# A nanobody against a Nif11 domain

A tryptophan stood out on the helical face of this target, a bacterial Nif11 domain-containing protein, with several side chains of the starting nanobody gathered around it. All structures and effects on binding described here were computed, not measured, and may be mistaken.

Target: MLIQEILTKTGESTQSIVREHLMLQGFAKQSRYQAECALFEKKYGCTLDQFKQQLSVKEQENFVAEDDLLDWEYASAALEWWNDCLKSLRHVA

Starting nanobody: EVQLVESGGGLVQTGGSLRLSCTASGSISSIKNMGWYRQVPGTQYELVAGINKKGRTIYEDSVKGRFTISRDNAKNTLYLQMNSLKPEDTGMYYCAGLTRSTVFDSWGQGTQVTVSS

The two are predicted to dock like this:
Amino acid sequence: MLIQEILTKTGESTQSIVREHLMLQGFAKQSRYQAECALFEKKYGCTLDQFKQQLSVKEQENFVAEDDLLDWEYASAALEWWNDCLKSLRHVA
Amino acid sequence: EVQLVESGGGLVQTGGSLRLSCTASGSISSIKNMGWYRQVPGTQYELVAGINKKGRTIYEDSVKGRFTISRDNAKNTLYLQMNSLKPEDTGMYYCAGLTRSTVFDSWGQGTQVTVSS
Repeated sequence: MLIQEILTKTGESTQSIVREHLMLQGFAKQSRYQAECALFEKKYGCTLDQFKQQLSVKEQENFVAEDDLLDWEYASAALEWWNDCLKSLRHVA
Repeated sequence: EVQLVESGGGLVQTGGSLRLSCTASGSISSIKNMGWYRQVPGTQYELVAGINKKGRTIYEDSVKGRFTISRDNAKNTLYLQMNSLKPEDTGMYYCAGLTRSTVFDSWGQGTQVTVSS
């Protein structure tokens, strides 16, 4: 029996299938971005906020650190978004 | 209950652009997270772009730099500007808001985006 036939026989709605797919994507994305944030914290020995403050007061250019700041800020934003998404998907009335 | 209606899809050549719109029947200003989702041909739905109520945005890796999500709370509309389209962007695109009471208040038919080579 094909997986598609099983899903049809169980009567799952499209919304239910989308919710399941987004939860699976969400767990993977949460894990990825949490790991990326942790790697930056280990690399620089500080929090993102501390790192931003350190770079904002320095005059010397540091292209590696400035590029890392952009990646770290994105990972932090993405982690927040997926955390909220997973919370909403798991808590459905 | 907020109803969402997607529009703006169509057939476009590789390298072309489309702008998707998602109009809500009520206020979207209190919706914490909104996003554009697409069904990847064959198997799954994936988030393409998301935006929270503070305006922070996220994008799937394959669309970063090409797609731009935005929301206009005054018009209760969510947008997705899609530039430099590729055949792999082909799919059915849906918009949705995430709330505590429902995940997706309305799933219309979506809007089809087809990118030919």

Numbering runs sequentially along each chain, not by an antibody scheme. Residues belong to the nanobody unless assigned to the target. The tryptophan, target W81, lay against N33, L47 and I58. Each mutant was built on and compared with the template, the best design up to that point.

## N33A + F104Y

N33 in CDR1 rested against target W81. F104 in CDR3 met target L22 and made a backbone hydrogen bond to target Q15. The mutant ranked worse. It had no reliable pose, and neither the shortened side chain nor the added hydroxyl could be singled out.

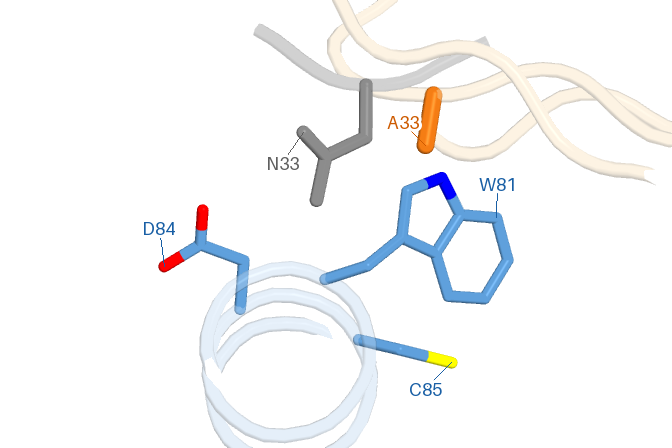
N33A near target W81, D84 and C85, with the old side chain gray, the new one orange and target residues blue. Here and below, any dashes link polar atoms that lie close in one sampled model; the description keeps to bonds found in a majority of the models.

## K32R

K32 in CDR1 lay against target D84 and formed a salt bridge with it. Arginine brought a predicted loss and an uncertain pose. Since the charge was preserved, the broader guanidinium group may have fitted poorly.

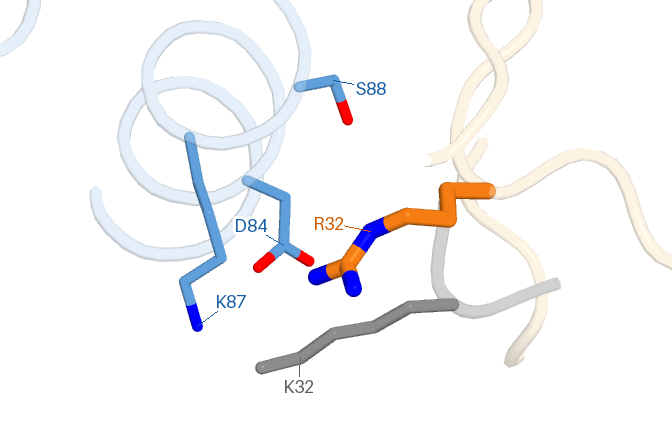
K32R near target D84, K87 and S88.

## G50M + R100W

G50 in CDR2 only grazed target W81, as R100 in CDR3 did target H91. This pair ranked worse, with no dependable placement. Either bulky newcomer might have crowded the interface.

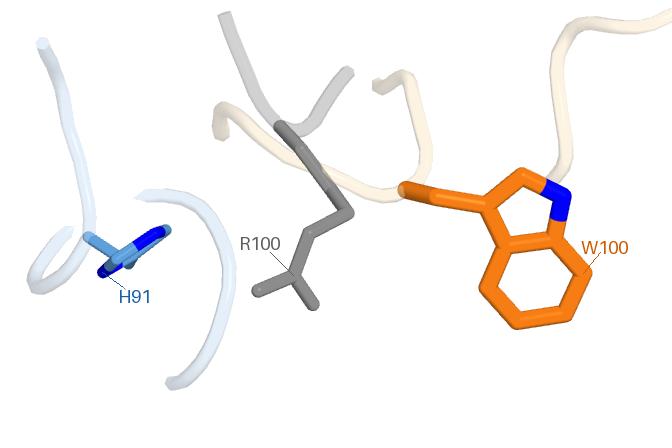
R100W near target H91, with the mutant laid onto the template's pose.

## G50N + Y59N + L98S

G50 bordered target W81, Y59 in CDR2 hydrogen-bonded through its backbone to target Y74, and L98 in CDR3 contacted target C85. The predicted loss was large, and the pose unresolved. Replacing hydrophobic leucine with small, polar serine was one possible cause.

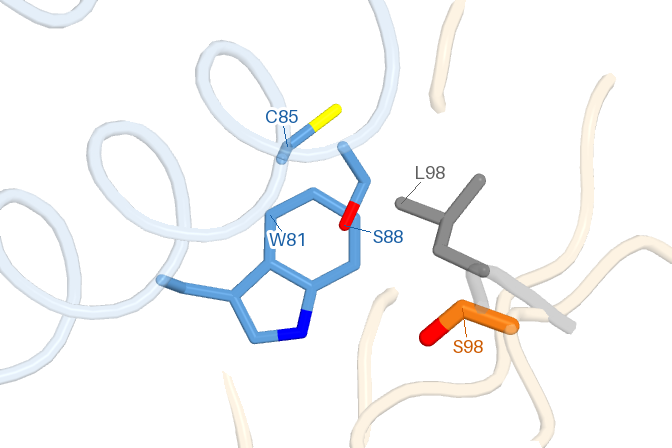
L98S near target W81, C85 and S88, overlaid on the template's pose.

## G50P + L98D + T99S

Alongside G50 by target W81 and L98 on target C85, T99 brushed target S88. The mutant ranked far worse and could not be placed reliably. Proline may have strained the backbone, or aspartate may have put charge on a nonpolar patch.

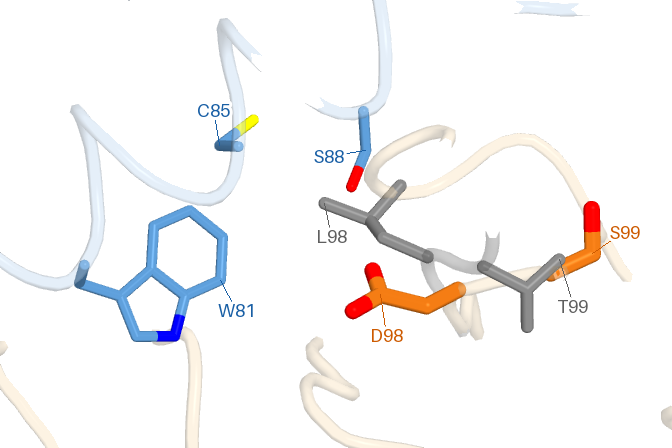
L98D + T99S near target W81, C85 and S88, overlaid on the template's pose.

## N33K

N33 had leaned on target W81. With lysine, the ranking was essentially unchanged, and the template stayed. K33 kept that contact and added a salt bridge to target D84, while L98 reached target W81. Perhaps a second positive charge added little where K32 already paired with the aspartate.

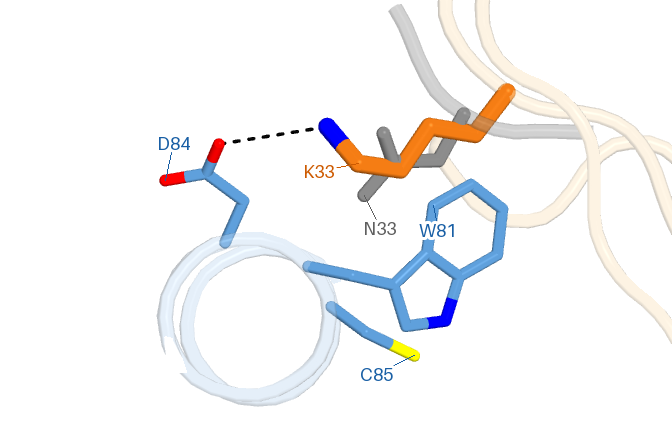
N33K near target W81, D84 and C85.

## R56L + L98E + F104N

R56 in CDR2 touched target A77 and formed a salt bridge with target E80, while L98 and F104 covered target C85 and L22. A predicted loss followed, without a trustworthy pose. Giving up a charge and two hydrophobic side chains together left the cause open.

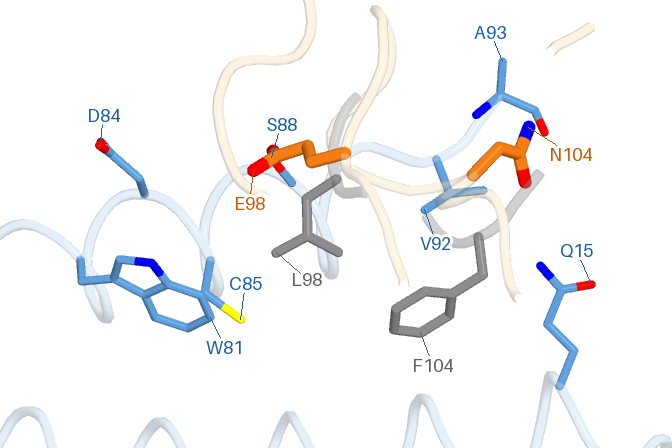
L98E + F104N near target Q15, W81, C85 and S88, overlaid on the template's pose.

## N33T

Here only N33, beside target W81, changed. Threonine ranked far worse and left the pose uncertain. Because lysine had been tolerated, branching close to the backbone may have been the difficulty.

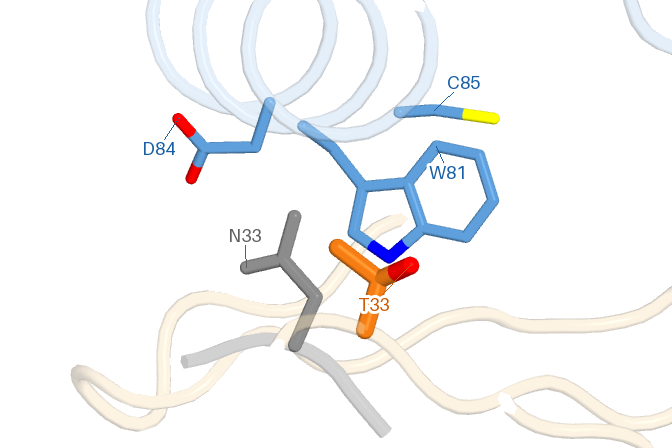
N33T near target W81, D84 and C85.

## Y59L + L98P + F104G

Y59 and F104 made backbone hydrogen bonds to target Y74 and Q15, and L98 met target C85. The result was a large predicted loss. No convincing pose emerged, possibly because proline and glycine reshaped CDR3.

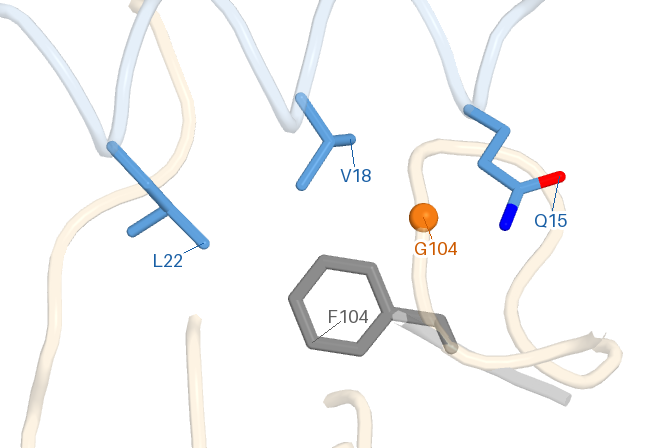
F104G near target Q15, V18 and L22, overlaid on the template's pose.

## G50L + I51R + V103I

G50 and I51 skimmed target W81, and V103 in CDR3 touched target V92. This combination ranked far worse, with no settled pose. All three side chains grew, so crowding was plausible.

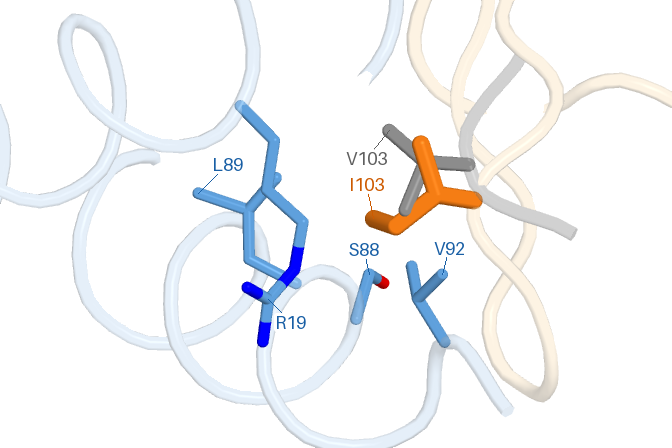
V103I near target R19, S88, L89 and V92.

## N52D + I58K + F104L

In CDR2, N52 lightly touched target W81, while I58 nestled among target A78, W81 and W82. F104 lay against target L22. The mutant showed a large predicted loss and lacked a reliable pose. Lysine probably suited that hydrophobic cluster poorly, though it was not tested alone.

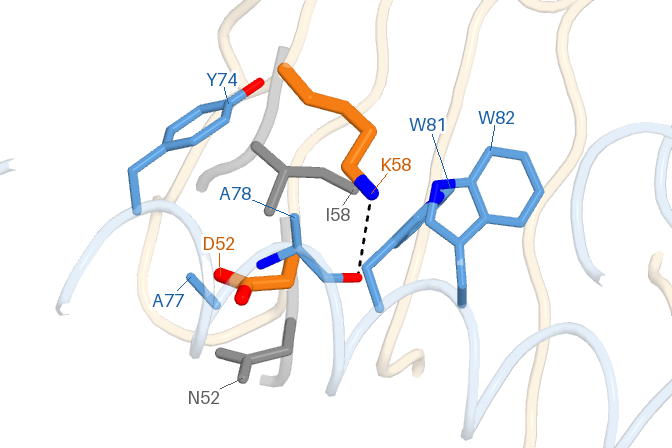
I58K + N52D near target Y74, A77, A78, W81 and W82.

## G50H + R56N + L98P

G50 flanked target W81, R56 paired with target E80, and L98 contacted target C85. These substitutions ranked far worse, and the pose was doubtful. Every replacement of G50 had accompanied a loss, suggesting little room there, but always alongside other changes.

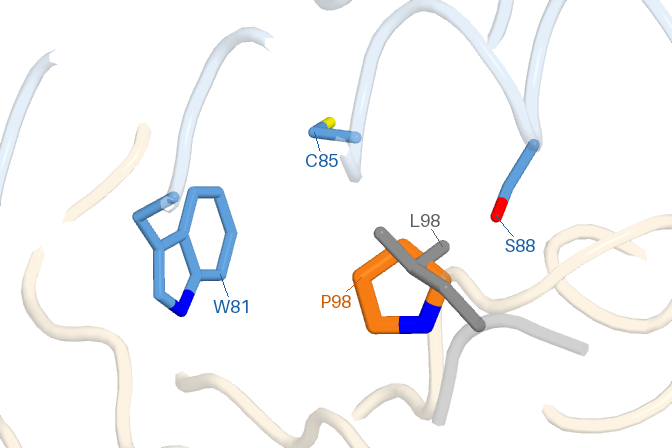
L98P near target W81, C85 and S88, overlaid on the template's pose.

## R100A + T102K

R100 had only grazed target H91, and T102 had no consistent partner. The pair gave a predicted gain and became the template. A100 skimmed target S88 and H91, and K102 made no lasting contact. Elsewhere, L98 reached target S88 and R56 lost its salt bridge to target E80. CDR3 may have settled more favorably, but neither substitution could be credited alone.

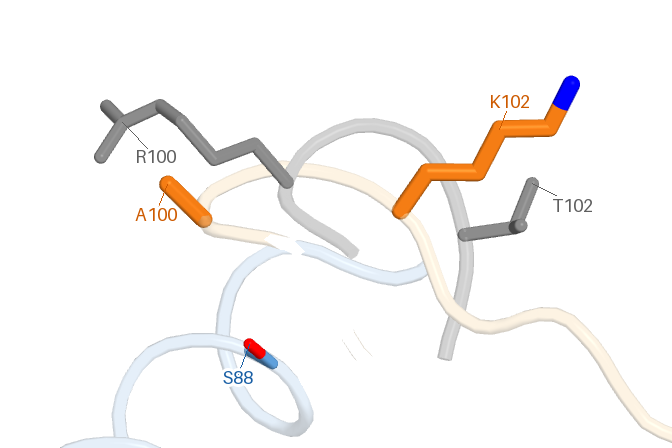
R100A + T102K near target S88, with the old binder laid onto the new pose.

## S101G

S101 in CDR3 brushed target H91. Glycine ranked worse. It lightly touched target S88, H91 and V92, and the pose shifted. R56 regained target A77 and E80, and Y45 traded target V18 for target I3. Q44 lost target H21, and T99 its backbone hydrogen bond to target S88. A looser loop may have permitted the slip.

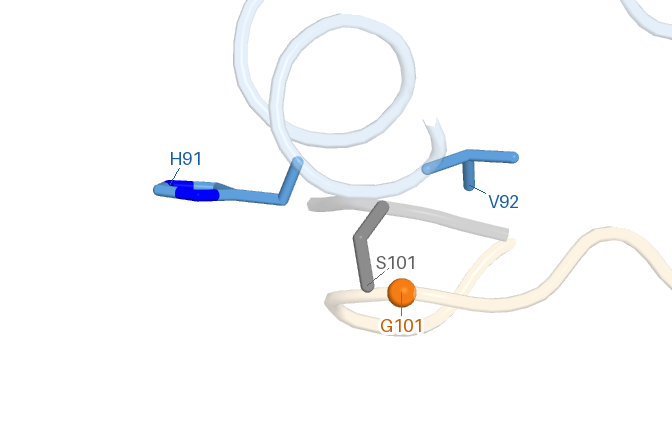
S101G near target H91 and V92, with the old binder laid onto the new pose.

## L98F + T99S + S101G

L98 touched target C85 and S88, T99 hydrogen-bonded through its backbone to target S88, and S101 bordered target H91. The predicted gain was large, and all three were carried forward. F98 spanned target W81, C85, S88 and L89, whereas S99 and G101 made only glancing contacts and W107 lost target V18. The aromatic ring probably filled the patch more fully than leucine, though this mutant did not isolate it. S101G, unfavorable alone, evidently could be accommodated in this company.

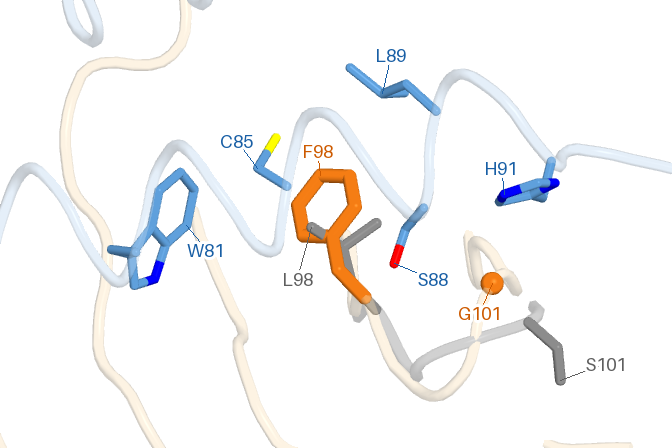
L98F + S101G near target W81, C85, S88, L89 and H91.

## T57A

T57 in CDR2 made only a marginal contact with target Y74. Alanine ranked better and entered the template. Its contact was just as faint, so the contacts did not explain the improvement.

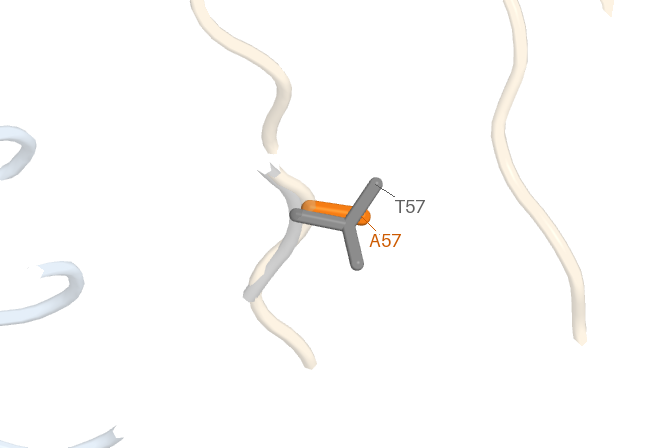
T57A, with no target residue close enough to be drawn.

## Y59R

Y59 held target Y74 through a backbone hydrogen bond. Arginine produced a large predicted loss. That bond survived, but I51 lost its backbone hydrogen bond to target W81, K64 lost target Y74, and V103 lost target S88. The tyrosine ring may have supported the surrounding structure.

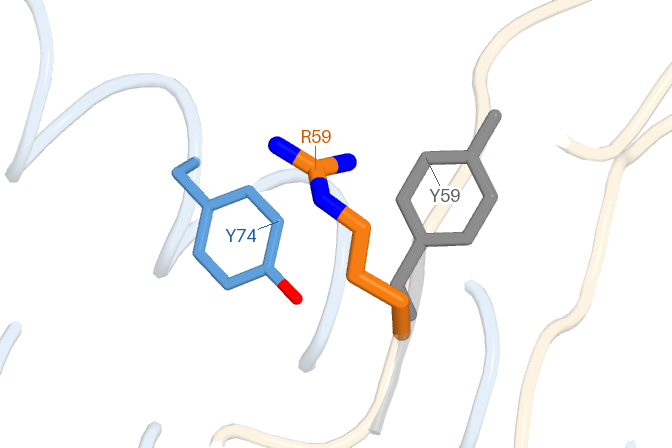
Y59R near target Y74.

## F98K

F98 covered target W81, C85, S88 and L89. With lysine, the mutant ranked far worse. K98 found no steady partner, and although F104 gained target L22 and L89, K32 lost close contact with target D84, Y37 with target V18, and I51 its bond to target W81. A flexible, charged chain apparently could not replace the ring on this largely nonpolar patch.

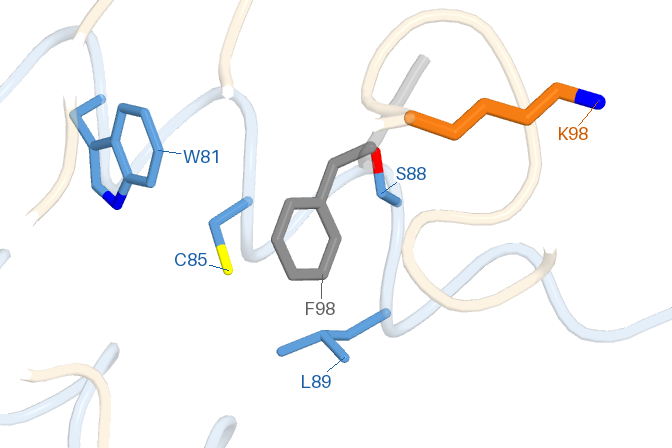
F98K near target W81, C85, S88 and L89.

## N33Y + F98L

N33 sat against target W81, and F98 stretched from there to target L89. A large predicted loss resulted. Y33 touched target W81 and hydrogen-bonded to target D84, while L98 retained only target C85 and L89. K32 lost close contact with target D84, Y37 with target L22, and I51 its bond to target W81. Tyrosine may have crowded K32, leucine may have underfilled the patch, or both.

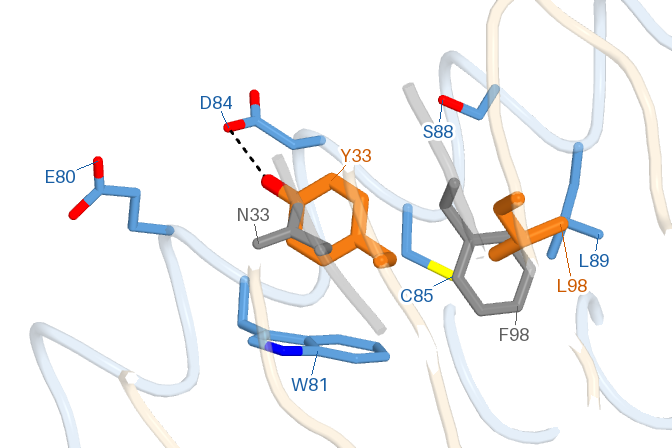
F98L + N33Y near target E80, W81, D84, C85, S88 and L89.

## The resulting design

The best design carried T57A + L98F + T99S + R100A + S101G + T102K. It ranked far better than the start, with a confidently modelled interface.

Final nanobody: EVQLVESGGGLVQTGGSLRLSCTASGSISSIKNMGWYRQVPGTQYELVAGINKKGRAIYEDSVKGRFTISRDNAKNTLYLQMNSLKPEDTGMYYCAGFSAGKVFDSWGQGTQVTVSS

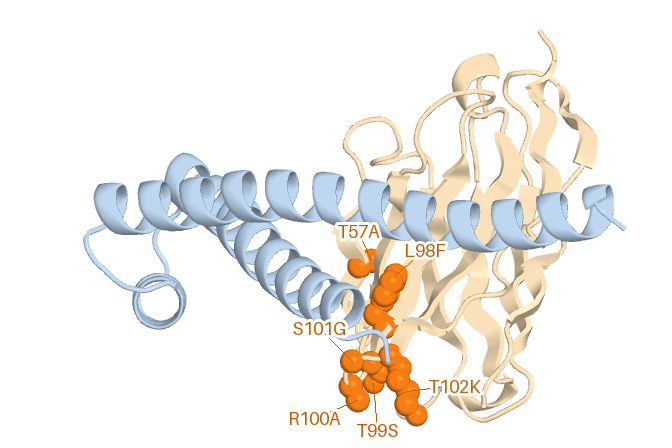
The final complex, with the target pale blue, the binder pale orange and side chains that differ from the start as orange spheres.

## What the target wants

The predictions favored hydrophobic cover around target W81: an aromatic ring at 98, reaching to target L89, with aliphatic L47 and I58 alongside. Framework residues Y37, Y45 and W107 covered the area around target V18, while E60 and D61 paired with target K29 and R32, though none of these was varied.

They also favored lysine at 32 for target D84, asparagine or lysine at 33, tyrosine at 59, alanine at 57, and small residues at 99 to 101 in combination with F98 and K102. Substitutions to avoid were K32R, N33T, Y59R, F98K and S101G without its partners. On weaker evidence from combined changes, the predictions also discouraged enlarging G50, adding charge at 58, or placing polar residues or proline at 98.